# A minibinder against inosine/xanthosine triphosphatase

The target was a bacterial inosine/xanthosine triphosphatase, an enzyme of a kind that clears noncanonical purine nucleotides from the cell.

Target sequence: MKIIVGSKNELKINAVKEVLTLYPDLFPDTDILGVDSGVDLYGHPITLEETVEGAIDRAKKVLGDCDYSFGLEGGLLKVPLTKSGYMEISVCAVYNGSDISLGLSPAFEWPEDVTKMILSGKADGSQAFKRLGLTKEDKLGAIKGGIAGILTKGRLTREELIKTSVIAALIRLENPEYYNREGDSSHNI

The starting design, a minibinder of 66 residues: LERLWESLTEEQREQLEIVFAGANASDDSYDGANLPAFAGLTYRQRKERYEQAQRGAERLLEILEQ

Backbone model:
Amino acid sequence: MKIIVGSKNELKINAVKEVLTLYPDLFPDTDILGVDSGVDLYGHPITLEETVEGAIDRAKKVLGDCDYSFGLEGGLLKVPLTKSGYMEISVCAVYNGSDISLGLSPAFEWPEDVTKMILSGKADGSQAFKRLGLTKEDKLGAIKGGIAGILTKGRLTREELIKTSVIAALIRLENPEYYNREGDSSHNI
Amino acid sequence: LERLWESLTEEQREQLEIVFAGANASDDSYDGANLPAFAGLTYRQRKERYEQAQRGAERLLEILEQ
Repeated sequence: MKIIVGSKNELKINAVKEVLTLYPDLFPDTDILGVDSGVDLYGHPITLEETVEGAIDRAKKVLGDCDYSFGLEGGLLKVPLTKSGYMEISVCAVYNGSDISLGLSPAFEWPEDVTKMILSGKADGSQAFKRLGLTKEDKLGAIKGGIAGILTKGRLTREELIKTSVIAALIRLENPEYYNREGDSSHNI
Repeated sequence: LERLWESLTEEQREQLEIVFAGANASDDSYDGANLPAFAGLTYRQRKERYEQAQRGAERLLEILEQ
């Protein structure tokens, strides 16, 4: 079975690879390749809609000679009654050429000053976190454990968050008897 | 290669540079704004600019095949 991930980020590729080992019947003998999608150039999504669209775009743009493509995108979503008004979330899109299945990770609030800089367009996330002294790397994606790993002191890594989004995206695919009933709903009533 | 590059308009070169940058992007980057053509653009504007560049590159390939 051929799988394409819409990123060359090894953390994203490995997260998908490790999750798919849990599904030997649905994903037998997987051959996994990472391919750049160009979505990295869009910057940091600031709404759930943009984050979901980014994940879908990654999956769709890299679909080729494969059975499934995966799009993985991190971004902000609006959360009322938080200090910053936002949380960071990871989204997984799984695409077979016809249908998209989505999964969301747990979300957590980033530092308010980082969030404000992203929202204003005056800095990207990497520049904002470097300004706070949380990273020496210019790209957040290169940091082992990611921002989550830094802020939780290793208790919850970015890879773990991405894996949860992948697992959630596969729920519909693993349970067709509960999710693909449109053709049978009239007979079951 | 260099002769083809020199024959392109500035717009065509910029579009190819954008497409090439997208094909070689290394991470889901919070710093995708570092591309000069994307300076000051929003997420949606960068998406539109990238897709416009993809259309431009496809058009150029079609012309060259004629």

The site centred on target residues G38 to P45, which offered backbone groups and the side chains of L41 and Y42. Around them lay the target's polar N9, acidic E50, E53 and D57, and basic K61 and R158. The binder met this surface mainly with its fourth helix, the end of its second helix and two loops.

Binding was never measured: every structure and outcome described here came from computational prediction. Each variant was made from the best design so far, and mutations always refer to the binder.

## The fourth helix and the loop after the second

The Q54E variant was predicted to bind the target more strongly than the starting design. Glutamine at this position in the fourth helix had only grazed target K61, whereas glutamate formed a salt bridge with it. Adding a complementary charge with little change in size probably outweighed the loss of a hydrogen bond between binder D27 and target N9. The mutation was kept.

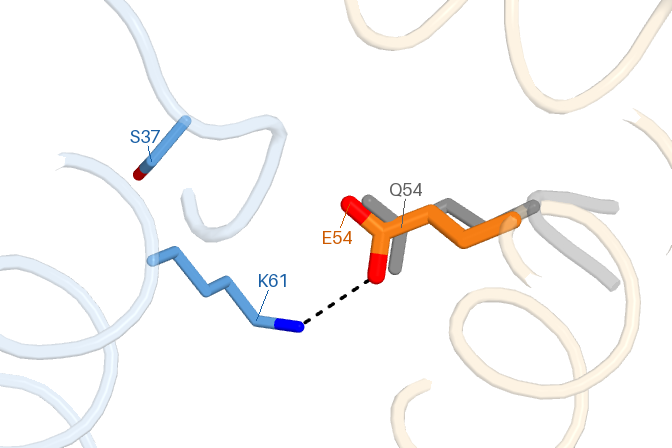
Q54E beside target S37 and K61, with the old side chain in gray, the new one in orange and the target's residues in blue. The close-ups each come from a single predicted structure, whose polar contacts are dashed; the discussion ignores those that don't recur across predictions.

The mutant combining Y30N, Y43F, R46M and E54R was expected to bind far less avidly than the best design so far. It could not be placed reliably on the target. Previously, binder Y30 had rested on target G43 and D124, binder Y43 and R46 had both touched target Y42, and binder E54 had paired with target K61. Reversing that charge was a plausible liability, but no single mutation could be blamed, and the set was dropped.

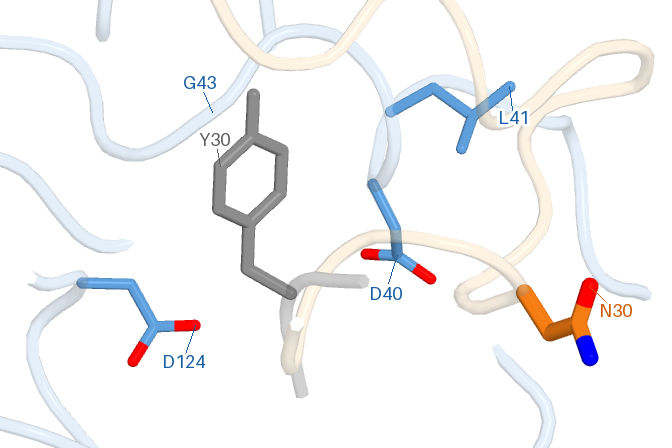
Y30N near target D40, L41, G43 and D124, with the variant laid onto the earlier design's pose.

Given S26D, the variant was expected to roughly equal the best design so far in binding. Serine at this loop position had brushed target D40, and aspartate made similarly faint contact with target N9 and D40. Binder D27 lost its packing against target N9 and K12 at no evident cost. The new charge had found no partner, and the variant was not adopted.

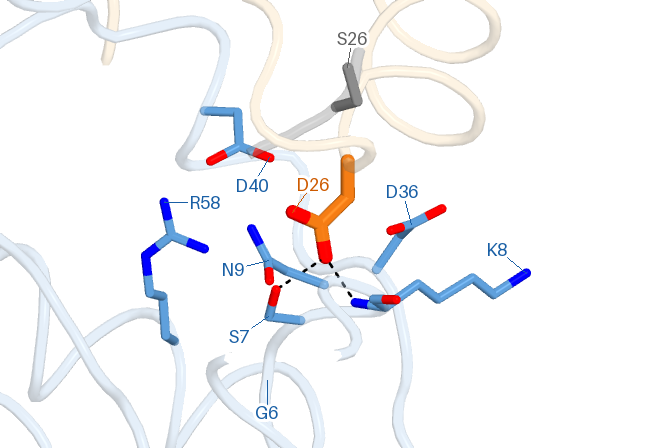
S26D with target residues including K8, N9, D36 and D40.

Together, A25S, S26D, Y43F and Y50L favored predicted binding, and all four were carried forward. In the loop, A25 had lain against target D40 and L41, while the new serine hydrogen-bonded to D40. Binder D26 had no lasting contact. In the fourth helix, F43 retained the tyrosine's packing with target Y42, P45 and E50, though not G43, and L50 covered target G38, L41 and Y42 as Y50 had.

Elsewhere, binder Y30 reached target W110 and R158, binder D27 traded packing for a backbone hydrogen bond with target N9, and binder A21 left target L41. The serine's hydrogen bond or the more nonpolar helix face may have helped, but their effects could not be separated.

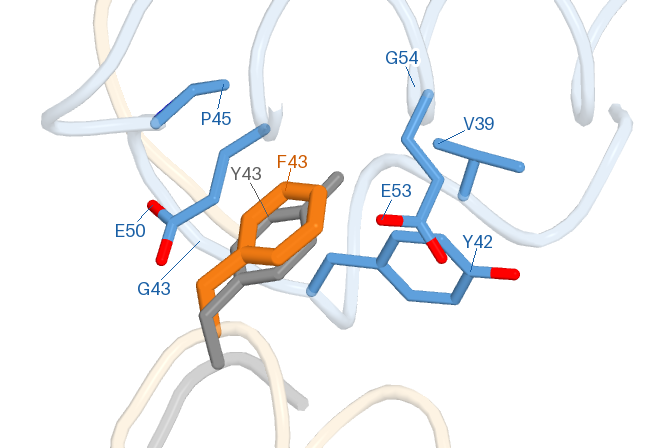
Y43F among target Y42, G43, P45 and E50.

A variant carrying G32P, F43L and E54I was predicted to bind far less strongly than the best design so far and was discarded. No dependable bound arrangement emerged. Binder G32 had skimmed target D40, G43 and H44, and proline there might have strained the third helix. Leucine removed the ring that had met target Y42, P45 and E50, while isoleucine could not form the salt bridge with target K61. Any of these could have contributed.

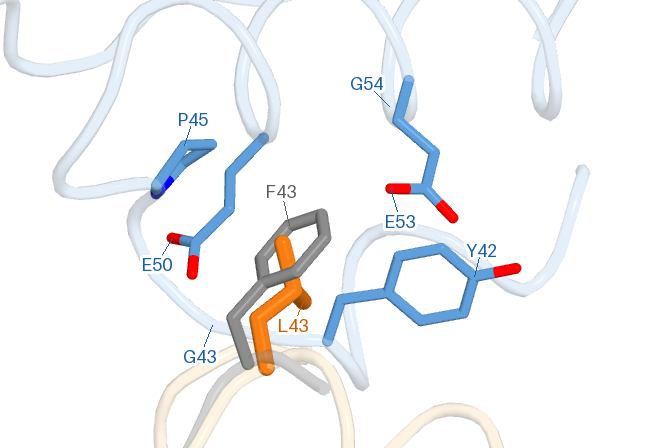
F43L near target Y42, P45 and E50, with the variant superimposed on the earlier design's pose.

The K47N mutant was expected to bind far less avidly than the best design so far and was set aside. Binder K47, in the fourth helix, had lain along target Y42 and formed salt bridges with target E53 and D57. With asparagine, the binder's position became uncertain. A short, neutral amide presumably supplied neither the hydrocarbon stem for the ring nor the positive tip for the acids.

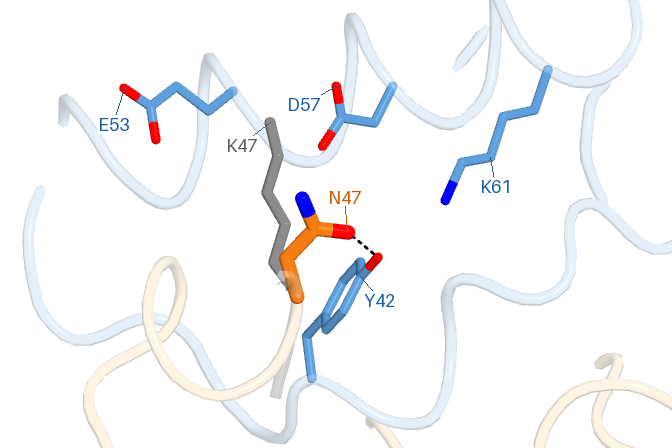
K47N with target Y42, E53, D57 and K61.

With K47W, the variant was predicted to fall far short of the best design so far. It too lacked a trustworthy placement. Tryptophan offered ample nonpolar surface but no charge for target E53 and D57, and its rigid ring may have fitted poorly beside target Y42. Both replacements suggested a need for a slender, positive side chain, and lysine stayed.

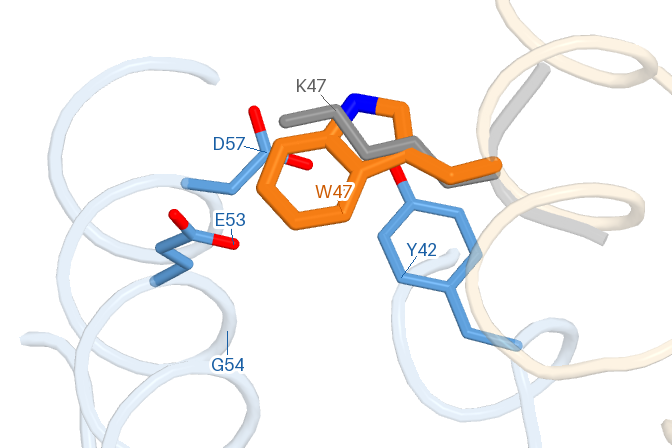
K47W with target Y42, E53, G54 and D57.

## The second and third helices and their surroundings

Introducing Q15D, S29K and D31A favored modelled binding, and this variant became the best design so far. Position 15, in the second helix, made no stable contact before or after. Binder S29 had hydrogen-bonded to target R158. The longer lysine instead lay against target G43 and H44, formed a salt bridge with target E73 and hydrogen-bonded to the backbone of target G74. In the third helix, D31A gave up a hydrogen bond to target S126 but removed a negative charge from beside target D124, leaving an alanine that just reached target L41.

The binder shifted, and its D26 gained a backbone hydrogen bond with target D36 as its D27 rearranged. Better charge matching was a reasonable explanation, although none of the mutations was tested alone.

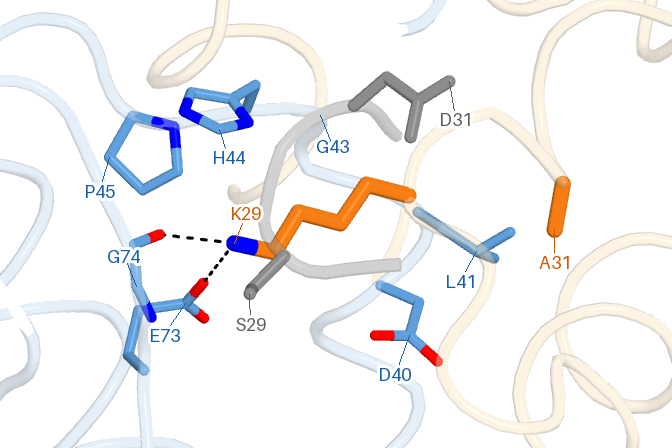
S29K and D31A near target L41, G43, H44, E73 and G74, with the old binder laid onto the new pose.

The variant with Y30F, F43Y and L50I was computed to bind far less strongly than the best design so far and was not kept. Binder F30 touched target K122 and Q127 as well as A123, the tyrosine's partner. Binder Y43 added packing with target G43 and a hydrogen bond to the backbone of target E50. Position 50 exchanged target G38 for L41, which gained binder A21 as a neighbor and lost binder R46. These contacts did not explain so large a decline, though β-branched isoleucine generally suits a helix less well than leucine.

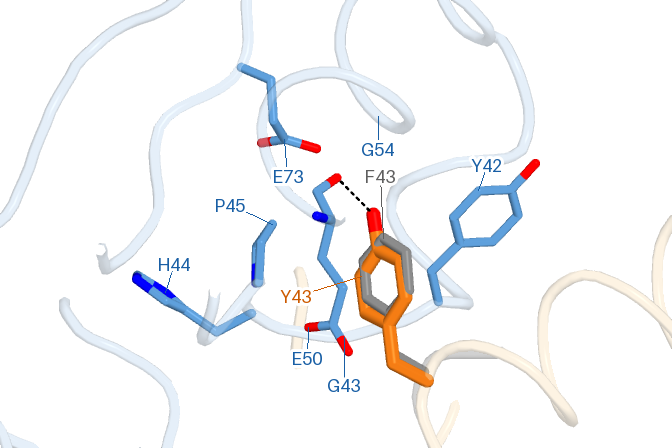
F43Y among target Y42, G43, H44, P45 and E50.

The G22Q mutant was predicted to bind far less avidly than the best design so far, so glycine was retained. Binder G22, in the second helix, had formed a backbone-to-backbone hydrogen bond with target G38, whereas glutamine merely leaned on that residue. Binder S25 also lost its hold on target D40, and binder R46 left target L41. The lack of a side chain had probably allowed the two backbones to approach closely.

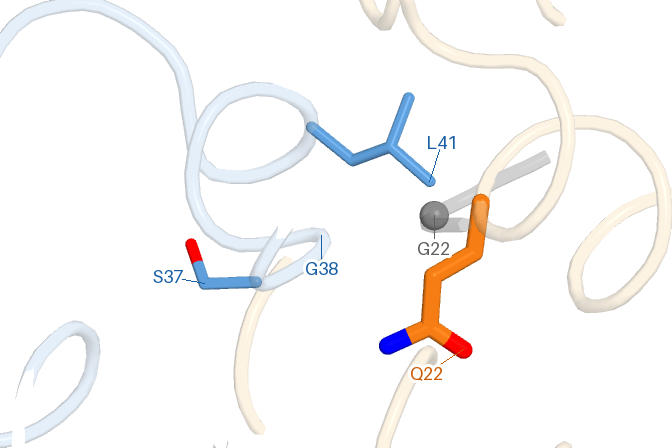
G22Q beside target S37, G38 and L41.

## The loops around target D40 and L41

Given F38M, the variant was expected to surpass the best design so far, and the mutation was carried forward. Both side chains at this loop position packed against target L41. Flexible methionine may have fitted the leucine more comfortably than a rigid ring, but the contacts did not account for the gain. The only other changes were losses: a backbone hydrogen bond between binder D28 and target D40, and packing between binder L50 and target Y42.

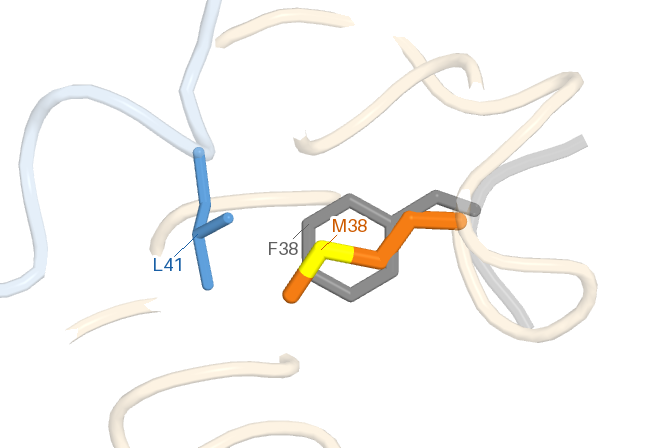
F38M beside target L41.

N24G, D27E, K29E and L35I together strongly disfavored predicted binding and were dropped. Binder D27 had hydrogen-bonded to target N9 and formed salt bridges with target K12 and R158, whereas glutamate, in a shifted pose, scarcely reached target N9 and D40. Reversing the charge at position 29 replaced the lysine's network around target E73 with a salt bridge to target R158. Position 24 remained marginal, and position 35 still met target L41. Disruption of the charged loop seemed the likeliest cause.

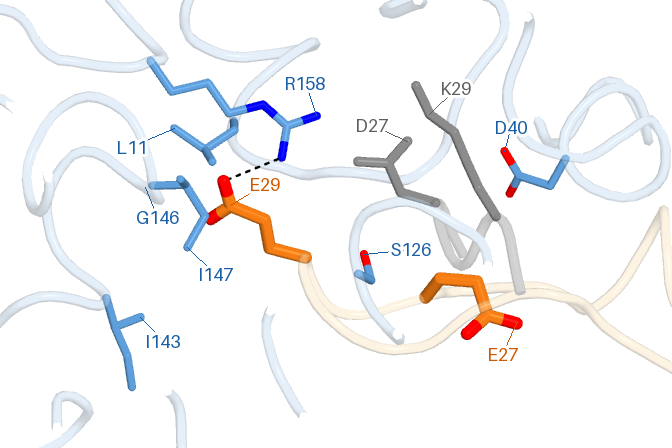
K29E and D27E with target residues including D40, S126 and R158, the old binder being laid onto the new pose.

The variant with L35I alone was predicted to bind about as strongly as the best design so far and was not adopted. Either isomer rested against target L41, so this nonpolar contact apparently tolerated a change in branching. This suggested that the preceding decline had come mainly from the other mutations.

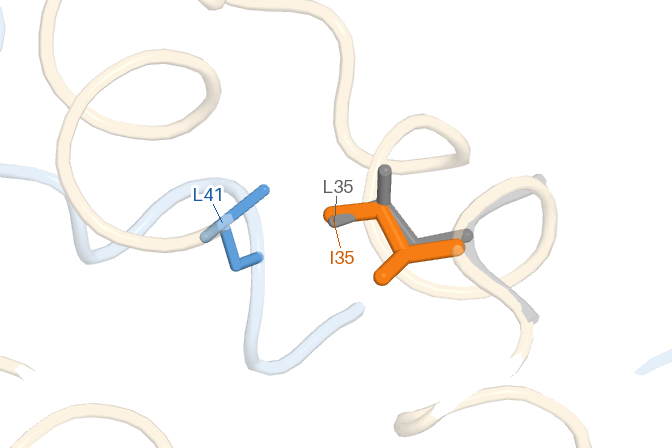
L35I beside target L41.

## Across the interface, from target D124 to Y42

The mutant bearing D26S, K29S, F43Y and E54Q was expected to bind less avidly than the best design so far and was set aside. Binder S26 and S29 preserved backbone hydrogen bonds with target D36 and D124, respectively, but the salt bridges to target K139 and E73 disappeared. Binder Q54 held target K61 by a hydrogen bond in place of a salt bridge. Binder Y43 again bonded to the backbone of target E50, and binder D27 gained target S7 and R58 as partners. The lost charge pairs may have outweighed these additions.

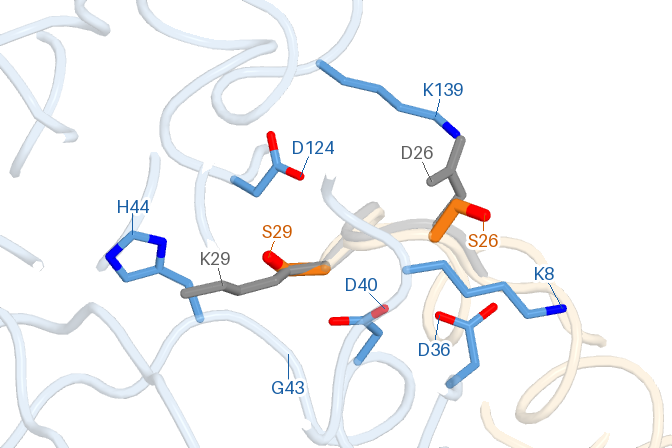
K29S and D26S near target D36, G43, H44, D124 and K139.

With D28N, A31R and G32E, the variant was predicted to fall short of the best design so far and was not kept. Binder N28 removed a like charge near target D124 and made a backbone hydrogen bond with target D40. Binder R31 found no steady partner, while E32 pressed against target D40 and L41, where glycine had only grazed the leucine. Binder K29 lost its packing with target H44 and its backbone bond with target D124. Crowding near an acidic residue might have offset any relief at position 28.

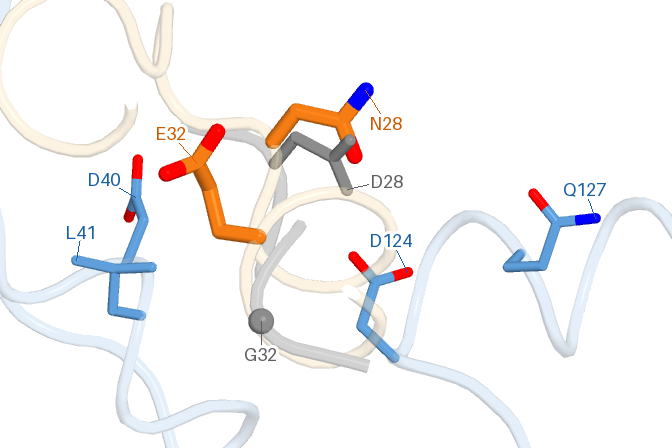
D28N and G32E near target D40, L41, D124 and Q127.

F43S, on the binding face of the fourth helix, strongly disfavored modelled binding and was rejected. Phenylalanine had covered target Y42, P45 and E50, and with serine no convincing complex was obtained. A small polar group probably could not replace that broad packing surface.

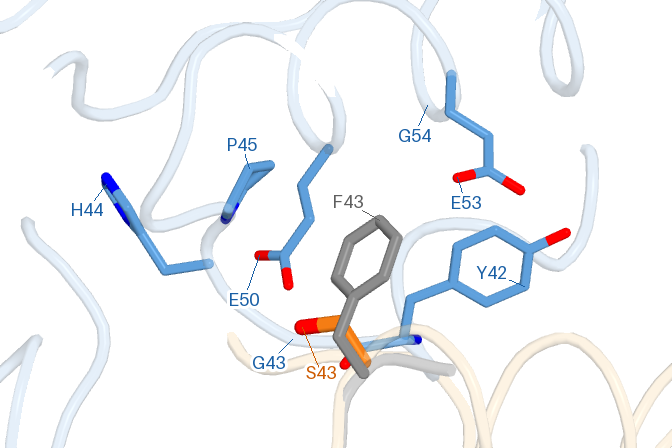
F43S near target Y42, P45 and E50, with the variant overlaid on the earlier design's pose.

The Y30S variant was predicted to bind about as strongly as the best design so far and was not adopted. In the third helix, tyrosine had lain across target K122, A123 and Q127 and made a backbone hydrogen bond with target D124. Serine instead hydrogen-bonded to target Q127, while binder A23 lost a backbone bond with target K8. Either the new bond compensated or the ring had contributed little.

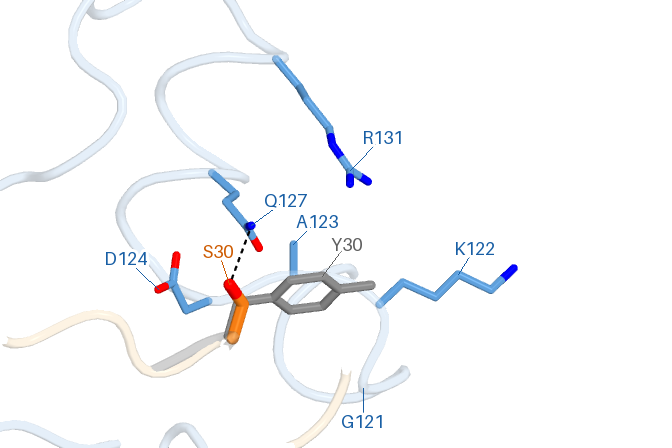
Y30S among target K122, A123, D124 and Q127.

## The interface as a whole

The best design overall carried Q15D, A25S, S26D, S29K, D31A, F38M, Y43F, Y50L and Q54E. It was predicted to bind far better than the starting design, and its interface was modelled with confidence.

Final sequence: LERLWESLTEEQREDLEIVFAGANSDDDKYAGANLPAMAGLTFRQRKERLEQAERGAERLLEILEQ

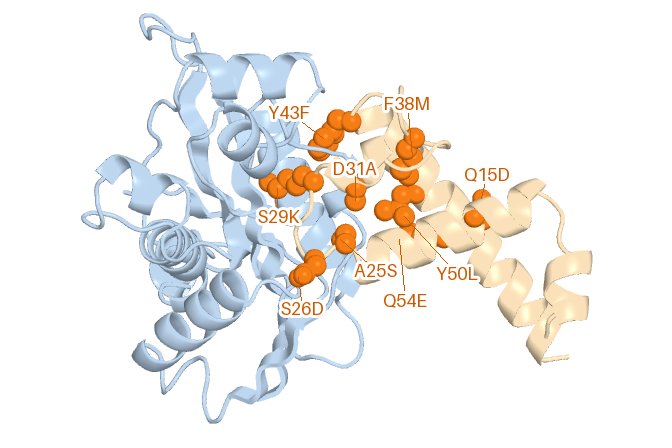
The final complex, with the target in pale blue, the binder in pale orange and side chains that differ from the start as orange spheres.

The predictions favored a binder that combined a close backbone approach with nonpolar packing and matched charges. Single mutations gave the clearest support for glycine at 22 against target G38, phenylalanine at 43 over target Y42 and P45, lysine at 47 beside target E53 and D57, and glutamate at 54 opposite target K61. Against target L41, methionine was preferred to phenylalanine at 38, while leucine or isoleucine served at 35. Position 30 accepted tyrosine or serine.

Combined mutations pointed less certainly to leucine at 50, small residues at 31 and 32, and a polar loop with serine at 25 for target D40, aspartate at 27 for target K12 and R158, and lysine at 29 for target E73. The predictions argued against bulk at 22, a small polar residue at 43 and loss of the lysine at 47. Variants that included a charge reversal at 29 or 54, or restored tyrosine at 43, also fared poorly, even where they gained contacts.